The target was an F5/8 type C domain-containing protein from an animal, and the sequence used here may cover just one domain of it.

Target sequence: MFDLALLSAGACIAEVTSSDVNYPPENIIDGTNETFWTTTGLYPQHFIISFTSPVLIQTVEIKCVNVKGLLVDRSVQNVPEDFERIQKRVLDHVEGQQQTEEFQLADDTTAQHLKFTITSGHDHFAAVYRVHVNGRAVHQSM

The starting binder was a helical minibinder of 75 residues: NPLKERQFFYILLDMYLIYQAIKENKDNPEKVKELIKEMEEILKNAEGMGFSEEQKEIIKEHYEKYMKKIEKILQ

A model of the two together, with the target as the first chain:
Amino acid sequence: MFDLALLSAGACIAEVTSSDVNYPPENIIDGTNETFWTTTGLYPQHFIISFTSPVLIQTVEIKCVNVKGLLVDRSVQNVPEDFERIQKRVLDHVEGQQQTEEFQLADDTTAQHLKFTITSGHDHFAAVYRVHVNGRAVHQSM
Amino acid sequence: NPLKERQFFYILLDMYLIYQAIKENKDNPEKVKELIKEMEEILKNAEGMGFSEEQKEIIKEHYEKYMKKIEKILQ
Repeated sequence: MFDLALLSAGACIAEVTSSDVNYPPENIIDGTNETFWTTTGLYPQHFIISFTSPVLIQTVEIKCVNVKGLLVDRSVQNVPEDFERIQKRVLDHVEGQQQTEEFQLADDTTAQHLKFTITSGHDHFAAVYRVHVNGRAVHQSM
Repeated sequence: NPLKERQFFYILLDMYLIYQAIKENKDNPEKVKELIKEMEEILKNAEGMGFSEEQKEIIKEHYEKYMKKIEKILQ
């Protein structure tokens, strides 16, 4: 099992609802906890991580600030469409600390795209420092 | 105004980042003093940036919130 949500692994940000050159959404998947993407508009806000091929996902972890309502959806299509809800969380405000939330997914969770929707926040802005997606590429071996 | 809306979010973000830097440097009084001055300057400059009265009040409330938290850290 490997971290699949890395630019170096070929993952990309397929879509984002707000972006800025100083805090681009690629900071979510650059492999460091020191950079971040920030929302620059009203909730809801989302970003989509796309993998190079379908993947089997074991866990997802997000490091963030000011996130309250969080939806995680997956798509198995070759384009980021036809999303299915796989997680819904309300994250606690952690005074003085980043939020860390980990999701154990069902054993057969496959995706080519993951959509993370921030539906509400503990403040007017939210930031995402890292998404870690632990899993493996799907192959045709029987 | 889209530009003004983005500037508003950046002001709130900057206050958060300054507060985080103060927490990380709490044992360095000169750095803390410098960072507090930066937060004060953000509040002062925001008054001249053409924000709505509601936005100005939110910025002031965030400033006051962080200054209270900073006092507790420095005890």

The site on the target was built mostly from loops, with F36, T38 and V65 contributed by strands. It offered nonpolar surface around Y23, F36 and F125, along with the acidic side chains of D20, E95 and D123. The binder met it with helices 1 and 3.

Every structure and binding outcome here is a computed prediction, with no measurement behind it. Each mutant was made from the working design, meaning the best one found up to that point.

The first mutant paired L17→W with K65→F, and its predicted effect on binding was strongly unfavorable. Binder L17 had rested against target F36, while binder K65 had formed a salt bridge with target D123. The mutant could not be placed reliably on the target. Tryptophan may have been too bulky, and phenylalanine cannot pair with a charge, but the cost of each change could not be separated.

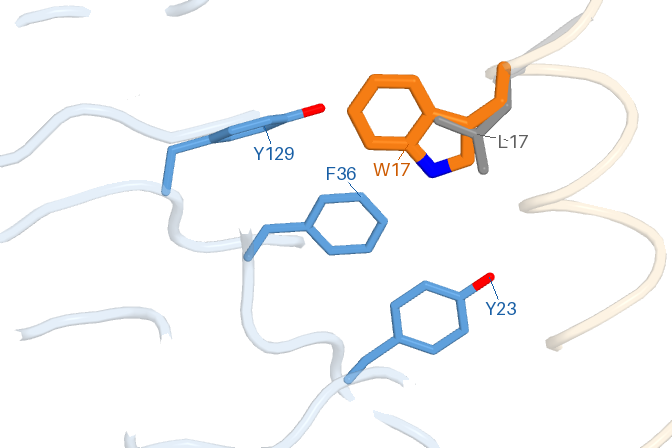
L17→W laid onto the earlier design's pose near target Y23, F36 and Y129, with the old side chain in gray, the new one in orange and target residues in blue. Throughout, dashed lines are the polar contacts of just the one model drawn; the text goes by what most predictions agree on, which may be fewer bonds.

Swapped into the working design, Y16→F left predicted binding about the same. Phenylalanine lay against target V65 and F125 just as tyrosine had, suggesting that the ring mattered more than its hydroxyl. Elsewhere, binder R6 lost its salt bridge to target D20 and binder Y10 lost touch with target Y23. The change was not kept.

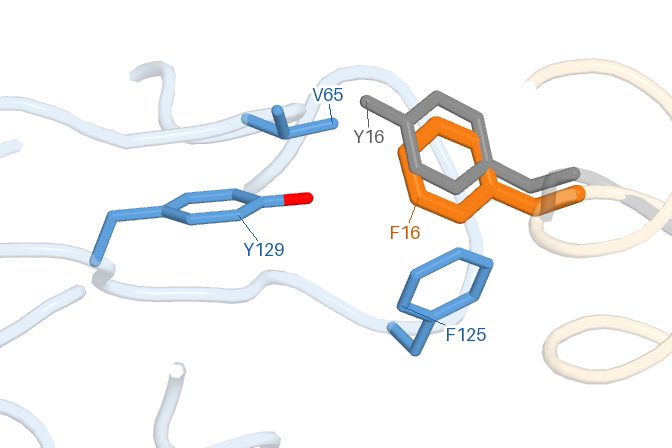
Y16→F beside target V65, F125 and Y129.

Versus the working design, the H62→Y mutant was predicted to bind worse. The histidine, on helix 3, had leaned on target D123 and hydrogen-bonded to it. Tyrosine can also donate a hydrogen bond, but its greater reach may have been a poor fit. With no dependable structure for the mutant, that remained a guess.

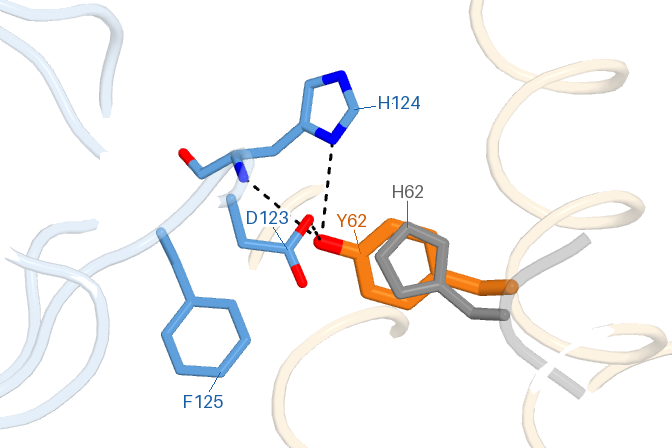
H62→Y near target D123, H124 and F125.

After L13→M, the computed affinity was lower. Binder L13, on helix 1, had nestled among target Y23, F36, T38 and F125, and with methionine there the binding position became uncertain. Both side chains are hydrophobic, so this patch probably preferred leucine's compact, branched shape to a longer, more flexible chain.

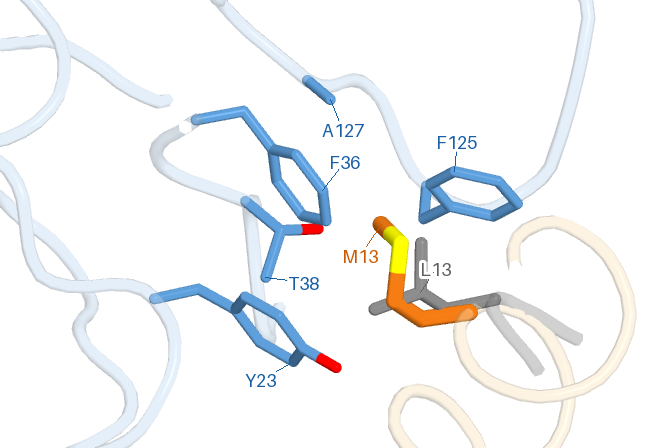
L13→M among target Y23, F36, T38 and F125.

Together, L12→V and Y16→I hurt predicted binding badly. Binder L12 had touched target H124 and F125, and binder Y16 had covered target V65 and F125. No convincing complex emerged for the mutant. Both replacements are smaller and branch close to the backbone, so they may have left gaps around F125 or strained the helix.

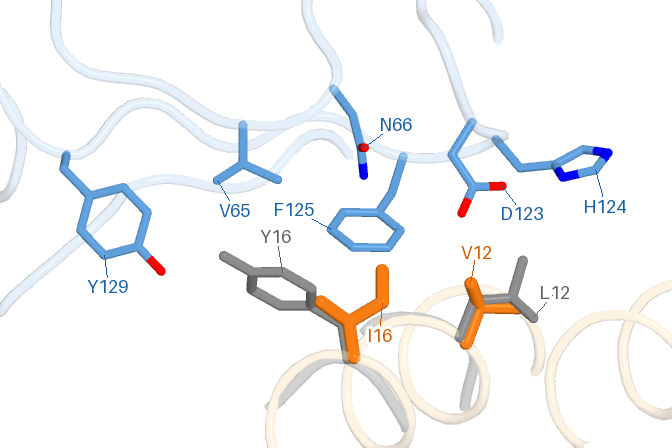
L12→V and Y16→I laid onto the earlier design's pose near target V65, H124 and F125.

Combining L13→Y with K23→M was expected to weaken binding greatly. It put a large ring where leucine had fitted among the target's aromatics, and removed the lysine that hydrogen-bonded to the backbone of target G96. Crowding at binder position 13 was a plausible cause, though the mutant's placement was too doubtful to show it.

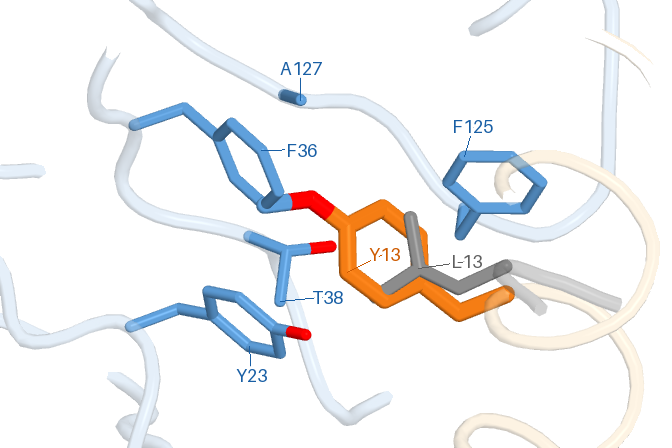
L13→Y among target Y23, F36, T38 and F125.

When L12→N was evaluated, the prediction was unfavorable. Asparagine is close to leucine in size but polar, a poor substitute for a greasy surface against the rings of target H124 and F125. The new contacts could not be established, but the result suggested that binder position 12 needed a hydrophobic side chain.

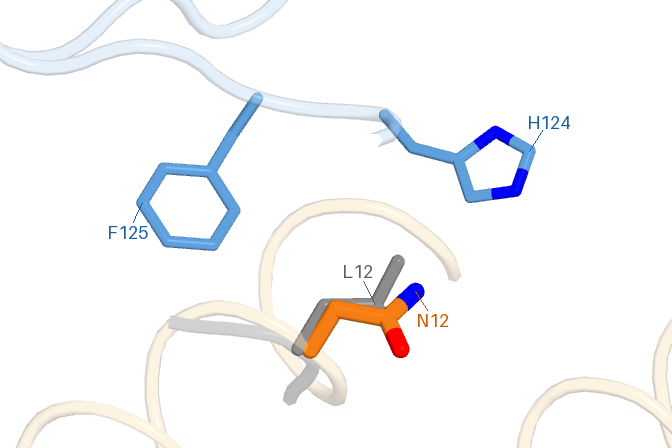
L12→N next to target H124 and F125.

Introduced into the working design, K23→S did not appreciably alter modelled binding. The lysine's hydrogen bond to the backbone of target G96 disappeared, and serine found no lasting partner. That bond was apparently worth little, as is common when a flexible side chain can bond to water instead. The starting sequence remained the working design.

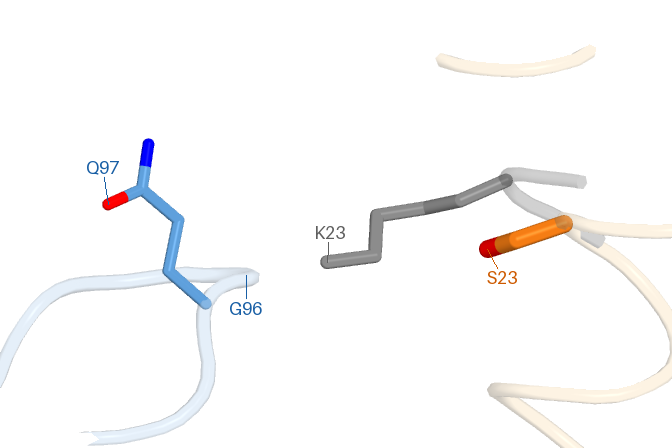
K23→S near target G96 and Q97.

Compared with the working design, a mutant carrying K23→M and H62→E was predicted to bind better. The local contacts did not explain why. Methionine made no stable contact with the target, and glutamate traded a hydrogen bond to target D123 for a negative charge close to that same acid. Elsewhere, binder Y19 gained a hydrogen bond to target E95, and binder F9 picked up target L42 while losing target H124. A small shift in how the binder sat may have helped, but neither change could be credited alone. Both were carried forward.

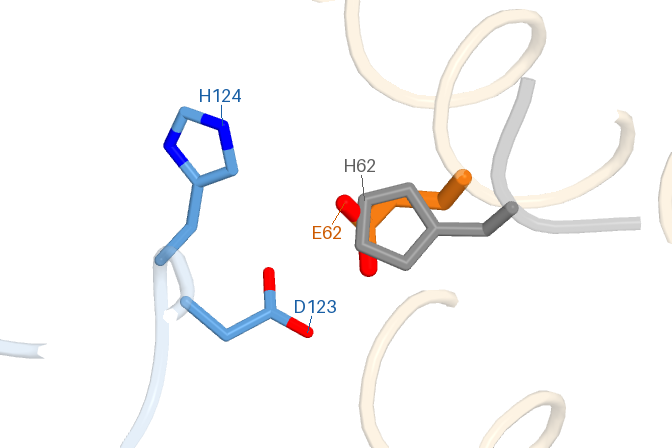
H62→E beside target D123 and H124.

After Y19→R and K69→R, the predicted affinity was lower. Arginine at binder position 69 preserved the lysine's contact and salt bridge with target E95. At binder position 19, however, the hydrogen bond to E95 gave way to a mere brush with target G96, and binder L12 also slipped off target F125. Losing the tyrosine looked the likelier cause, although it was not tested separately.

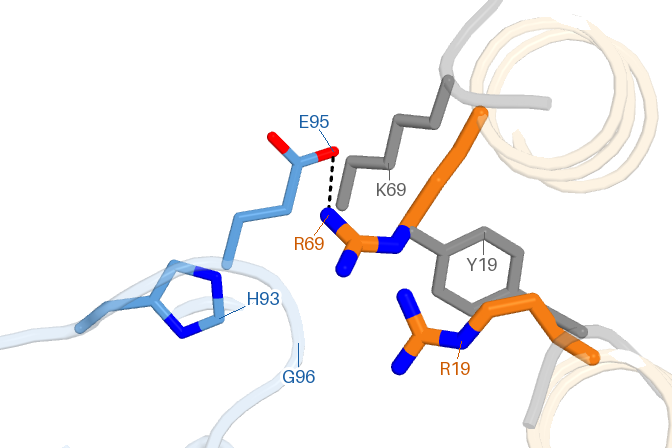
Y19→R and K69→R near target H93, E95 and G96.

The paired changes E62→N and Y66→H hurt computed binding. Asparagine removed the like charge beside target D123 and hydrogen-bonded to it, while histidine gave up only the glancing contact that binder Y66 had made with D123. That looked like a good trade, so the contacts left this result unexplained.

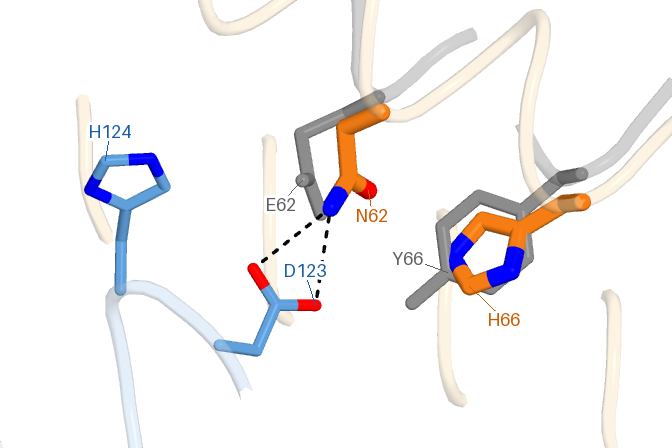
E62→N and Y66→H near target D123 and H124.

On its own, E62→R was expected to weaken binding severely. A positive charge beside target D123 might seem an obvious improvement over a negative one, yet the mutant had no trustworthy bound arrangement. Arginine may have been too large, as tyrosine perhaps was earlier, or it may have repelled binder K65 one helical turn away.

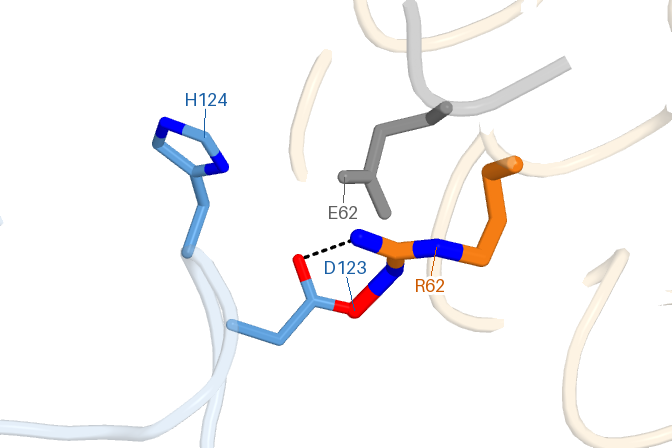
E62→R beside target D123 and H124.

Y10→L was evaluated next, and the predicted effect was strongly favorable. The tyrosine, on helix 1, had touched target D20 and Y23 and hydrogen-bonded to D20. Leucine gave up that bond but stayed against both residues and also reached target T40. Nearby, binder R6 settled against target D20 and T40, and binder F9 regained target H124. The smaller side chain probably let this end of the helix seat more snugly, outweighing the lost bond. The change joined the working design.

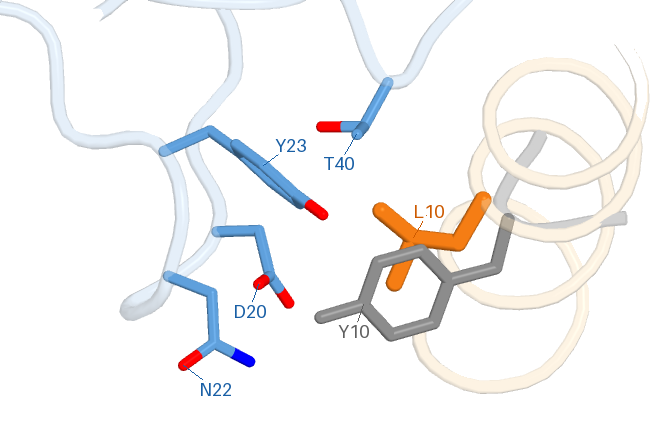
Y10→L among target D20, N22, Y23 and T40.

Swapped into this new working design, F9→Y and L13→Y sharply impaired predicted binding. Each tyrosine made a hydrogen bond, binder Y9 to the backbone of target L42 and binder Y13 to target Y129. But position 9 no longer packed against target L42 and H124, and position 13 let go of target Y23 and T38. Binder L10, L17 and K69 also lost packing with target T40, F36 and E95, respectively. The added bonds seemingly could not pay for a looser fit across the interface.

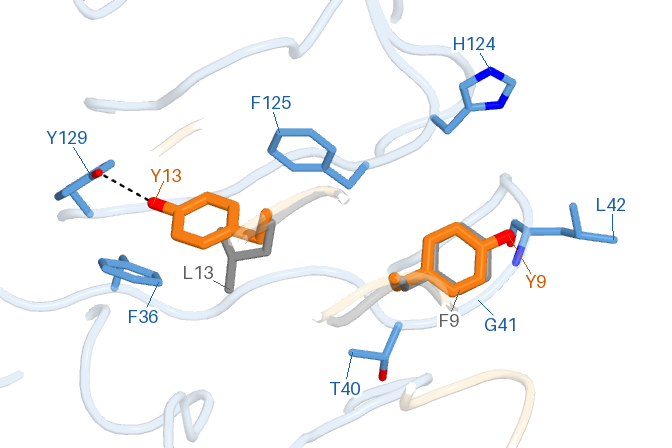
F9→Y and L13→Y with target F36, T40, L42, H124, F125 and Y129.

Versus the working design, L10→I was predicted to bind about equally well. Isoleucine met target D20, Y23 and T40 just as leucine did, suggesting that a medium-sized hydrophobic side chain mattered more here than its exact branching. Leucine stayed.

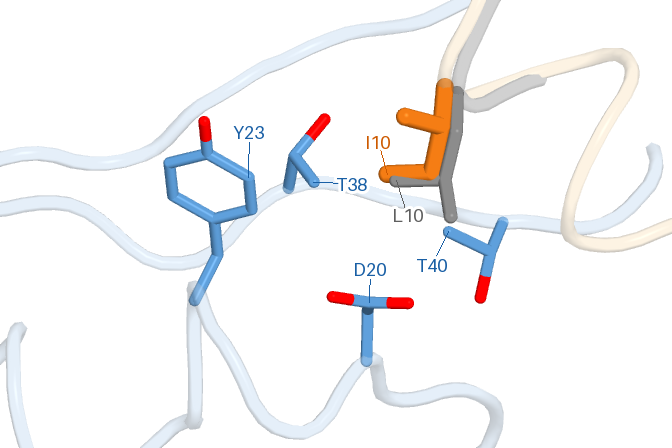
L10→I among target D20, Y23, T38 and T40.

After Y16→F was tried again in the updated design, the computed affinity was essentially the same. The ring still sat against target V65 and F125, and once more the hydroxyl appeared dispensable. The working design retained tyrosine.

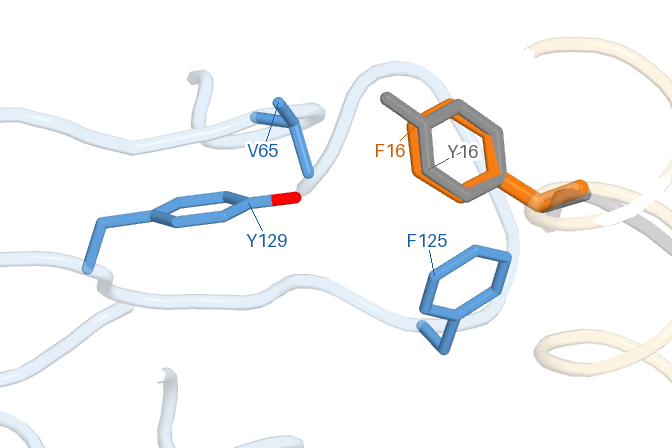
Y16→F next to target V65, F125 and Y129.

Pairing Y16→F with K69→F was roughly neutral for predicted binding. Binder F69 still touched target E95 but could not form the salt bridge, while binder F16 kept the tyrosine's contacts and added target G96. Binder Y19 exchanged its hydrogen bond for packing against target E95 and G96, and binder Q20 gained a hydrogen bond to the G96 backbone. These gains may have offset the losses, or the salt bridge may have contributed little. Neither change was kept.

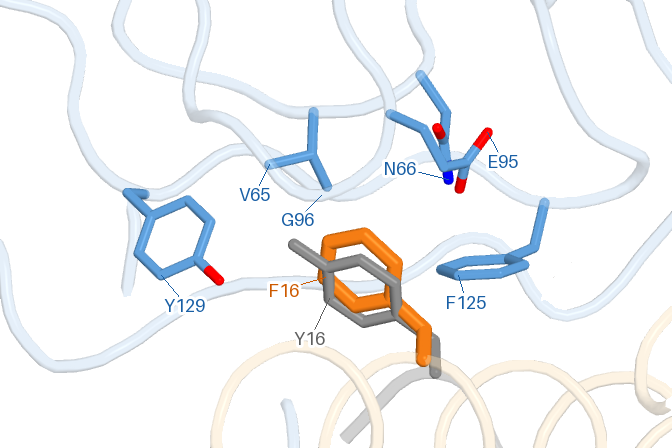
Y16→F with target V65, E95, G96 and F125.

L12→M together with L13→Y was expected to weaken binding by a wide margin. Methionine held on to target H124 but lost F125, tyrosine lost target T38, and binder L17 came away from target F36. Every mutant with tyrosine at binder position 13 had now fared far worse, though always alongside another change. Given the result for L13→M alone, a space closely fitted to leucine seemed the simplest reading.

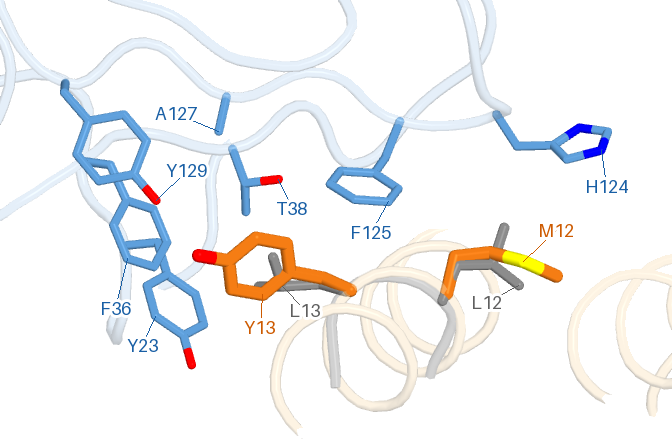
L12→M and L13→Y among target Y23, F36, T38, H124 and F125.

The best design overall carried Y10→L, K23→M and H62→E. It was predicted to bind far better than the starting binder, and its interface was modelled with confidence.

Final sequence: NPLKERQFFLILLDMYLIYQAIMENKDNPEKVKELIKEMEEILKNAEGMGFSEEQKEIIKEEYEKYMKKIEKILQ

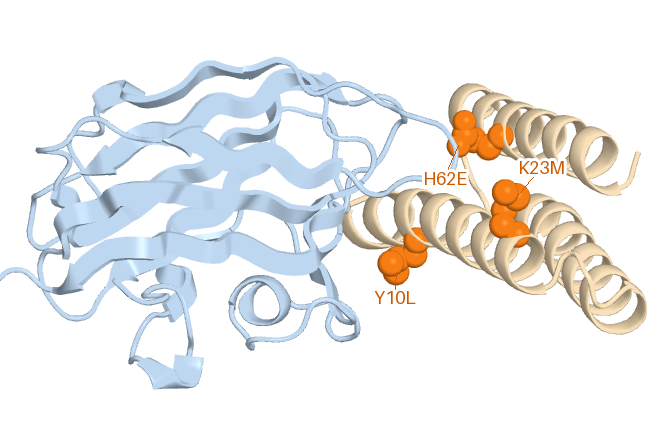
The whole final complex, with the target in pale blue, the binder in pale orange and the side chains that differ from the start as orange spheres.

For this target, the predictions favored a closely fitting hydrophobic face on binder helix 1. That meant phenylalanine at position 9 against target T40, G41, L42 and H124, and leucine or isoleucine at position 10 against target D20, Y23 and T40. Leucines at binder positions 12, 13 and 17 covered the patch around target F36 and F125, while position 16 accepted either tyrosine or phenylalanine.

Around that face, the favored design met the target's acids with polar partners: binder R6 for D20, binder K65 for D123, and binder Y19 and K69 for E95. The K69 salt bridge appeared replaceable, and binder position 23 needed no target contact. Glutamate was favored at binder position 62 despite the nearby D123, although it arrived with a second change and its role stayed unclear.

The predictions argued against longer or bulkier side chains at binder position 13, a polar one at position 12, and tyrosine or arginine at position 62. They also gave little reason to add a hydrogen bond at the expense of close packing along helix 1.